# Antibody Fv design against a DUF5348 domain-containing protein

The target is a DUF5348 domain-containing protein from Bacillota: MKMEIVHEQLKRWGELVIRTEGGQTFELHLGDTTFDYEKRVFSFRASGAEFVIDGDCVESIEMHFSGVED

The starting Fv, numbered sequentially along each chain: VH: EVQLQQSGPVLVKPGASVKISCKASGYTISYNTIHWVRQSNGKSLEWIGRIIPSSDSTSYKHNFKDKASLTVDKSSSTAYMELHSLTSEDSAVYYCARGPLDYWGQGTTLTVSS VL: QAVVTQESALTTSPGETVTLTCRSSTGALTTANDVNWVQEKPDHLFTGLIAGTDFRFPGVPARFSGSLIGDKAALTITGAQTEDEAIYFCALLQNGSIVFGGGTKLTVL

In silico complex, binder last:
């Protein structure tokens, strides 16, 4: 999916779980994720490393509803 | 309805530590970042830090790195901020807010009397 | 470190369009930046309006919109109402941190 869709959903929900076409899963947080529209990448820090991800390689996103707790 | 309910006002002496709570309801606390912010002298907001409850990952503004400690108890749906070595300059209203800054707690007034 | 600057006060009238701005000391704000807007009403009542520069939260009145204007982020109120009298903060979200502007006191007369 296009990087703009990923960014728009991150703005709305504050957090996403993404799956890349390569099968990797990442948790993104608004303000912790940097989008570069010229290079078509996004980046974030996790586990003492910085990840740079192909911005158009996201296959799916998971968003968690705000609602009544279980 | 999403709600963040904070603990009540606190009056302490310089040098003390305090722990402020922020109980989340209406959503699962692990689904969003919790930010902590203070408001001094009636207007200015200062970001203190944030915690990602799913991983307990924390990030702090540099000047709060040794002042604040953020934790979350997922079983009680409650975030905590502990403030250490308090001075009168730490007197402010302290807020929790969830990740996109859409919902905020009601604030906790901290008074550090000299 | 970035300093985020807002107008300290603005006055408008009911039905008028007013625009609040938010500027970063480190450079132009672009589509790669995330600027949130937050409203403070009396008794410390904080409510989010806008995330990521232009996304209006559900339940926020349609008269509120966020955008980029030149090198600044902007909050526009199209047809201001008396209940919009409040303090408005912008927040620049980056690298896991937040820098708040000084806040704009909006008076609606």

Every structure and effect described here is predicted, and none comes from a measurement.

Mutant 1. Take Pro100His, in heavy-chain CDR3: it leaves predicted binding about where it starts. Proline rests against target Gly14. Histidine keeps that contact, leans on target Trp13 and hydrogen bonds to the backbone of target Arg12. Elsewhere, light-chain Asp54 ends up near the like-charged target Glu8, which may offset the gain. The starting Fv remains the template, the best design so far.

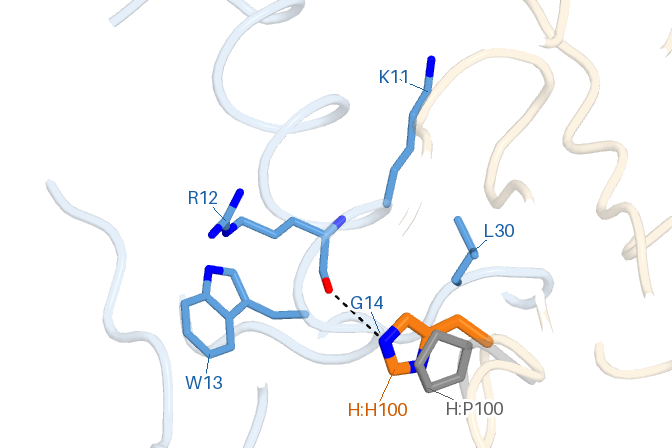
Heavy-chain Pro100His, with the old side chain gray, the new one orange, and target Lys11, Arg12, Trp13, Gly14 and Leu30 blue. These views use one predicted model apiece and draw its polar contacts as dashes; the text goes by what most predictions agree on, which may be fewer bonds.

Mutant 2. Next to the template, heavy-chain Pro100Gln is predicted to bind better. Glutamine still lies against target Gly14 and adds hydrogen bonds to the backbone of target Arg12 and Trp13. Its flexible amide probably suits this helix end better than a histidine ring, while proline has no donor to offer. This becomes the template.

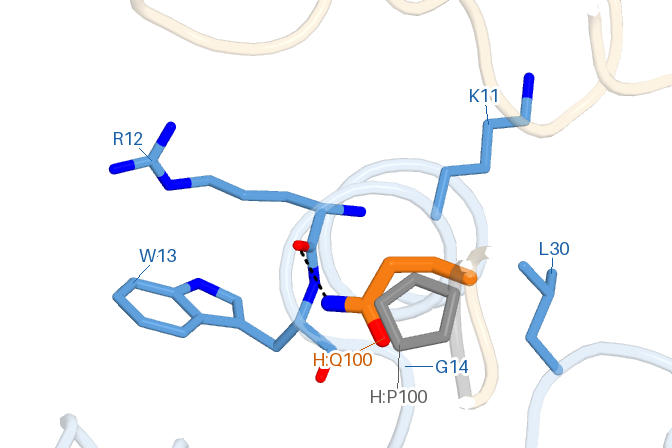
Heavy-chain Pro100Gln beside target Arg12, Trp13 and Gly14.

Mutant 3. Introducing Asn32Tyr into heavy-chain CDR1 is expected to lower binding sharply. Both side chains hydrogen bond to the backbone of target Trp13, and tyrosine also meets target Glu15. But heavy-chain Thr33 abandons target His29 for Glu15, and target Lys11 loses light-chain Ala51 while gaining a backbone bond to heavy-chain Gln100. The bulky ring may disturb its neighbors more than the new contacts repay.

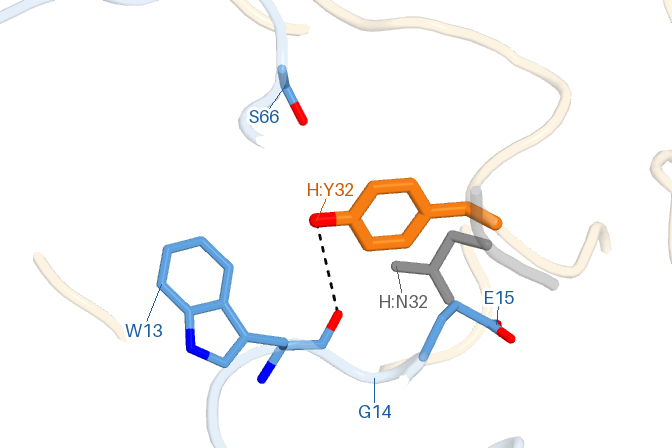
Heavy-chain Asn32Tyr with target Trp13, Gly14, Glu15 and Ser66.

Mutant 4. The modeled complex suggests that Ile52Glu, in heavy-chain CDR2, greatly loosens binding. Isoleucine sits against target His29. Glutamate does too, and hydrogen bonds to it, but puts a negative charge near target Glu15 and Asp32, so repulsion is the likely cost. The hydrogen bonds from heavy-chain Thr33 to target His29 and from heavy-chain Ser54 to target Glu27 also disappear, though light-chain Gly96 gains one to target Asp32.

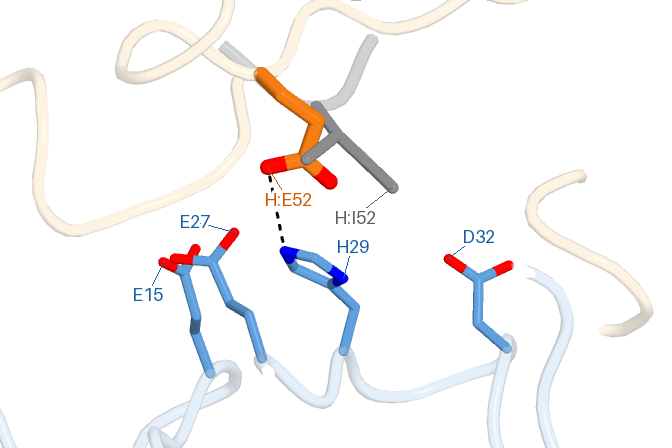
Heavy-chain Ile52Glu among target Glu15, Glu27, His29 and Asp32.

Mutant 5. For light-chain Asp34Lys, Asp54Pro and Gln94Arg, in CDR1, CDR2 and CDR3 respectively, the predicted binding verdict is much worse. In the template, Asp34 hydrogen bonds to target His7 and contacts target Leu30, Asp54 forms a salt bridge with target Lys11, and Gln94 grazes target Gly31. The mutant cannot be placed reliably on the target. Removing both acids is a plausible cause, but no single replacement can be blamed.

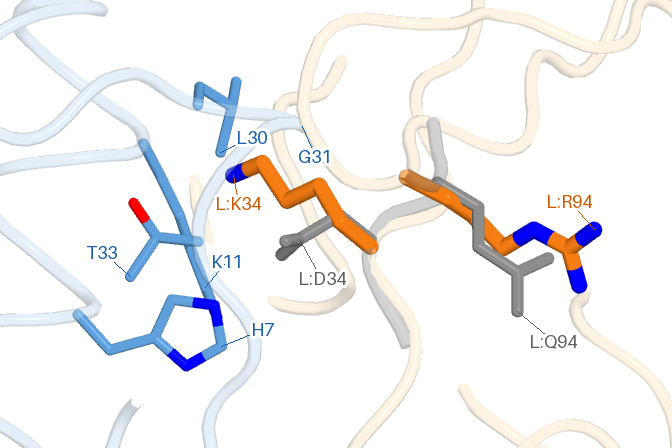
Light-chain Asp34Lys and Gln94Arg, laid onto the template's pose, with target His7, Lys11, Leu30 and Gly31.

Mutant 6. Consider Tyr31Leu, in heavy-chain CDR1: it hurts predicted binding. Leucine touches target His64 just as tyrosine does, and heavy-chain Asn32 and Thr33 even gain contacts with target Glu15. The contacts do not explain the loss.

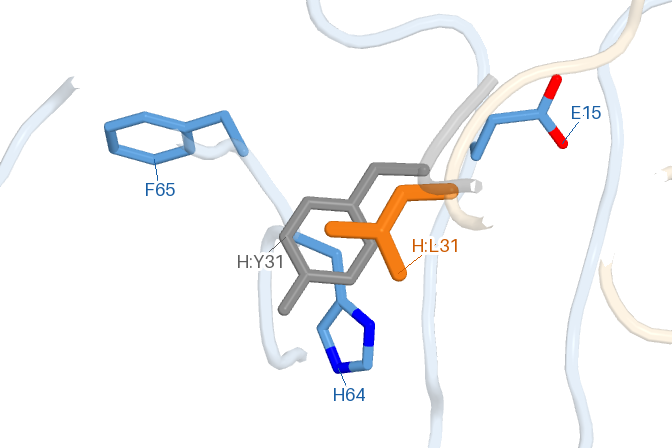
Heavy-chain Tyr31Leu near target Glu15, His64 and Phe65.

Mutant 7. Compared with the template, heavy-chain Gln100Tyr combined with light-chain Thr31Gln (CDR1) and Phe55His (CDR2) is predicted to bind far worse. The mutant gives up the amide that bonds to the target backbone, a threonine that skims target His7 and Tyr37, and a phenyl ring lying on target Lys11 and Arg12. No dependable arrangement of the complex emerges, and the three effects cannot be separated.

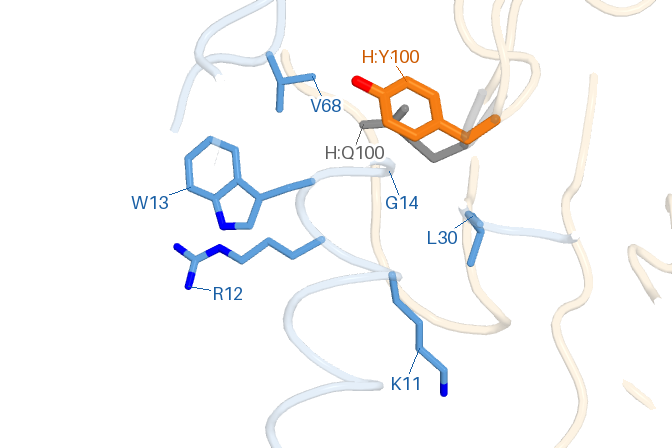
Heavy-chain Gln100Tyr with target Lys11, Arg12, Trp13, Gly14 and Val68.

Mutant 8. Introducing light-chain Thr31Arg is expected to raise binding. Where threonine only brushes target His7 and Tyr37, arginine settles against that tyrosine and forms a salt bridge with target Glu4. Its reach and charge apparently outweigh the nearness of positive target Arg40. This is the new template, with heavy-chain Gln100 retained.

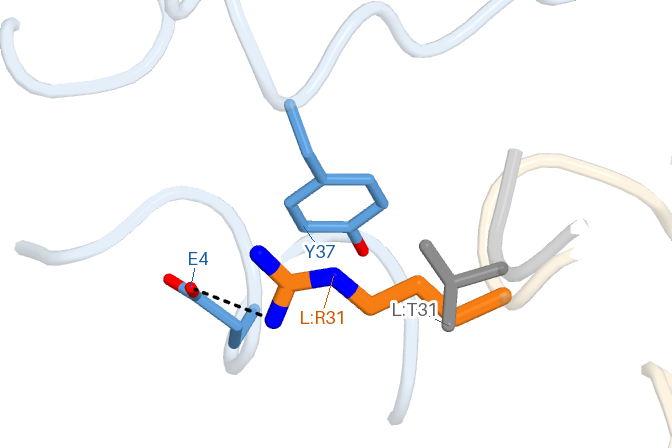
Light-chain Thr31Arg with target Glu4 and Tyr37.

Mutant 9. In the modeled complex, heavy-chain Asp56Gly (CDR2) and Gln100Pro with light-chain Gln94Gly (CDR3) loosen binding. Before and after, position 56 has no lasting target contact and position 94 only grazes target Gly31. Gln100 in this template bonds to the backbone of target Arg12 and Trp13 and nestles against Trp13, Gly14 and Leu30, whereas proline keeps only Gly14. Given mutant 2, that reversion is the likeliest cause, though the glycines may contribute.

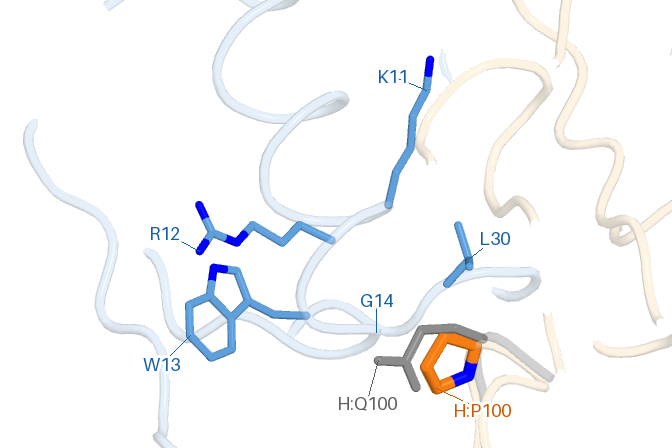
Heavy-chain Gln100Pro beside target Arg12, Trp13, Gly14 and Leu30.

Mutant 10. The verdict on heavy-chain Tyr31Arg is that predicted binding holds roughly steady. Arginine preserves the contact with target His64, adds a hydrogen bond to it and reaches target Glu15, while heavy-chain Gln100 slips off target Leu30. Gains and losses may cancel, and the template keeps its tyrosine.

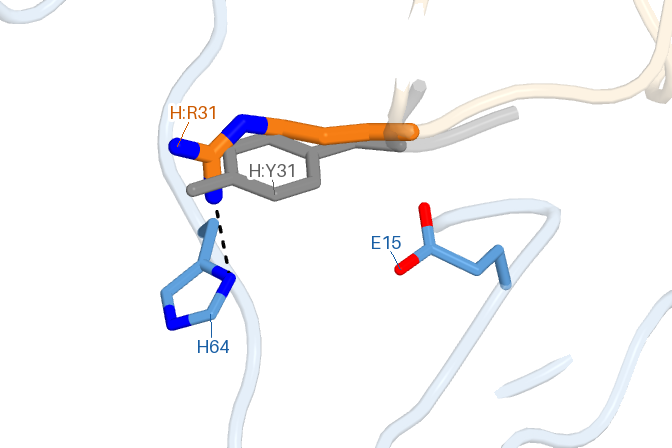
Heavy-chain Tyr31Arg with target Glu15 and His64.

Mutant 11. Now take light-chain Asp34His: it badly hurts predicted binding. Aspartate hydrogen bonds to target His7 and tucks against target Leu30, and a larger, mostly neutral ring probably cannot stand in for that small acid. The mutant's placement is too uncertain to describe new contacts.

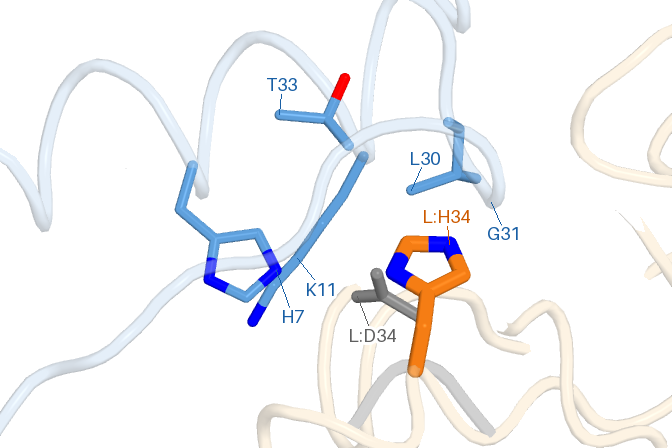
Light-chain Asp34His, laid onto the template's pose, with target His7, Lys11 and Leu30.

Mutant 12. Set beside the template, heavy-chain Tyr31Arg with light-chain Phe57Leu (CDR2) and Gly96Ala (CDR3) is predicted to bind better. Heavy-chain residue 31 leaves target His64, forming a salt bridge with target Glu27 and a hydrogen bond from its own backbone to target His29. Heavy-chain Asn32 now bonds to target Glu15, and heavy-chain Gln100 gains the backbone of target Lys11 while losing Leu30. In the light chain, Leu57 drops phenylalanine's faint contact with target Lys11, and Ala96 keeps glycine's backbone bond to target Gly31. Since the arginine alone changes little, one or both light-chain replacements presumably matter, although their own contacts do not show how. All three pass into the template.

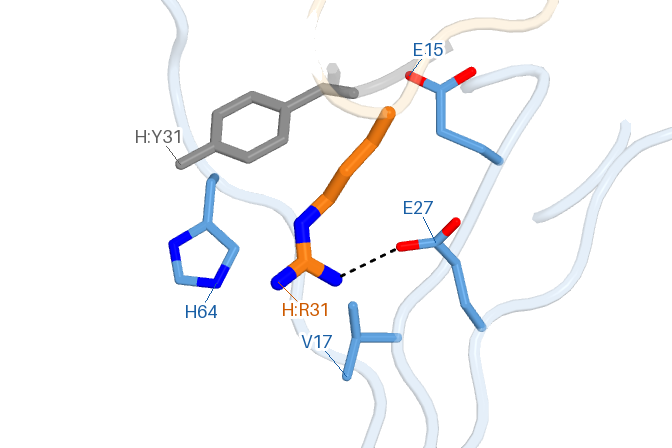
Heavy-chain Tyr31Arg with target Glu15, Val17, Glu27 and His64.

Mutant 13. Putting Arg50Asp into heavy-chain CDR2 is expected to lower binding. A salt bridge with target Asp32 gives way to two acids close together, which probably explains the decline. Heavy-chain Asn32 also loses target Glu15, though heavy-chain Arg31 picks up a hydrogen bond to target His64.

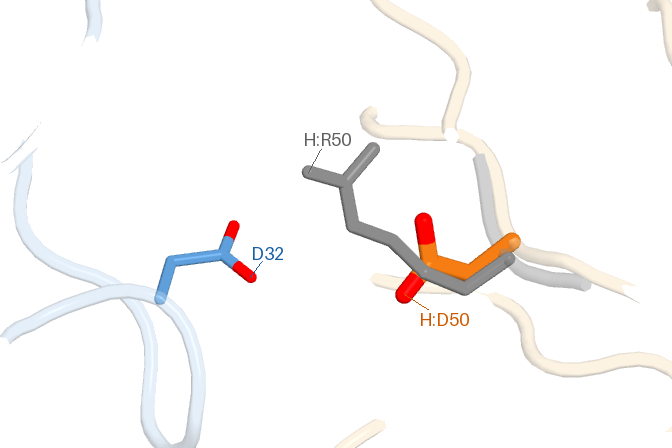
Heavy-chain Arg50Asp with target Asp32.

Mutant 14. The model suggests that light-chain Asp34Glu loosens binding. Glutamate retains the charge, the hydrogen bond to target His7 and the contact with target Leu30, and now also presses against His7. Light-chain Ala32 comes away from target Tyr37, while heavy-chain Arg31 gains a bond to target His64. The extra methylene may nudge the light-chain loop, which with mutant 11 suggests there is little spare room here.

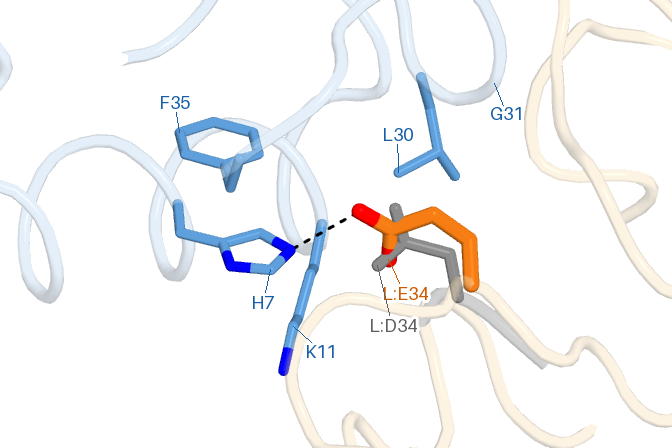
Light-chain Asp34Glu with target His7, Lys11, Leu30 and Phe35.

Mutant 15. For heavy-chain Thr28Ile (CDR1), Arg31Tyr and Gln100Arg, the computed binding verdict is worse. Ile28 loses threonine's glancing contact with target Ser66. Tyr31 returns to target His64, giving up Glu27 and His29, and heavy-chain Asn32 lets go of target Glu15. Arg100 lies along target Arg12, Trp13 and Gly14 and bonds to the Arg12 backbone, but lacks glutamine's bond to Lys11. The lost polar contacts plausibly account for the result, though no replacement is isolated.

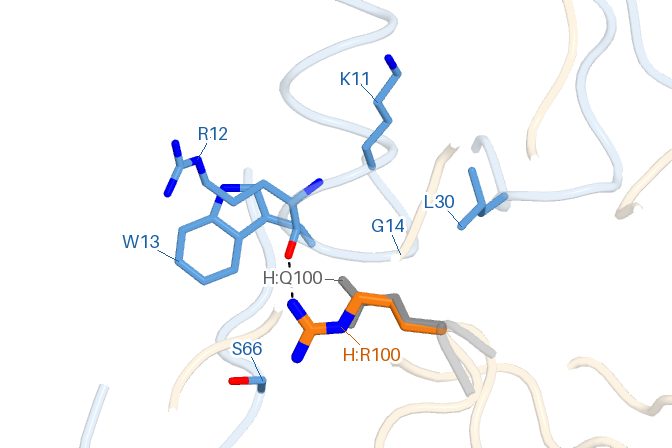
Heavy-chain Gln100Arg with target Lys11, Arg12, Trp13 and Gly14.

The best design is mutant 12, which has a confidently modeled interface and is predicted to bind far better than the starting Fv. It carries heavy-chain Tyr31Arg and Pro100Gln, and light-chain Thr31Arg, Phe57Leu and Gly96Ala.

Its sequence: VH: EVQLQQSGPVLVKPGASVKISCKASGYTISRNTIHWVRQSNGKSLEWIGRIIPSSDSTSYKHNFKDKASLTVDKSSSTAYMELHSLTSEDSAVYYCARGQLDYWGQGTTLTVSS VL: QAVVTQESALTTSPGETVTLTCRSSTGALTRANDVNWVQEKPDHLFTGLIAGTDFRLPGVPARFSGSLIGDKAALTITGAQTEDEAIYFCALLQNASIVFGGGTKLTVL

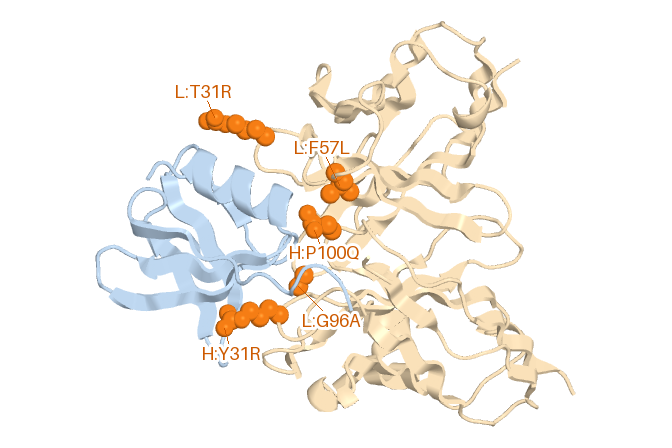
The final complex, with the target pale blue, the Fv pale orange, and side chains that differ from the start as orange spheres.

The predictions favor a binder that matches this target's charges locally and hydrogen bonds to its backbone. The clearest gains come from glutamine at heavy-chain 100, whose amide engages the helix end around target Arg12, and arginine at light-chain 31, which reaches target Glu4 and Tyr37. Single replacements also support keeping heavy-chain Arg50 opposite target Asp32, an uncharged residue such as heavy-chain Ile52 on target His29, the compact heavy-chain Asn32, and the short acid of light-chain Asp34 at target His7. Arginine at heavy-chain 31, paired with target Glu27, is favored only in the company of light-chain Leu57 and Ala96.

Light-chain Asp54 and Phe55 supply an acid and an aromatic face at target Lys11 and Arg12, and light-chain CDR3 holds target Leu30 and Gly31 through packing and backbone bonds, though none of these positions is tested alone. The predictions disfavor acids at heavy-chain 50 or 52, a bulky ring at heavy-chain 32, leucine at heavy-chain 31, and enlarging light-chain Asp34, even to glutamate.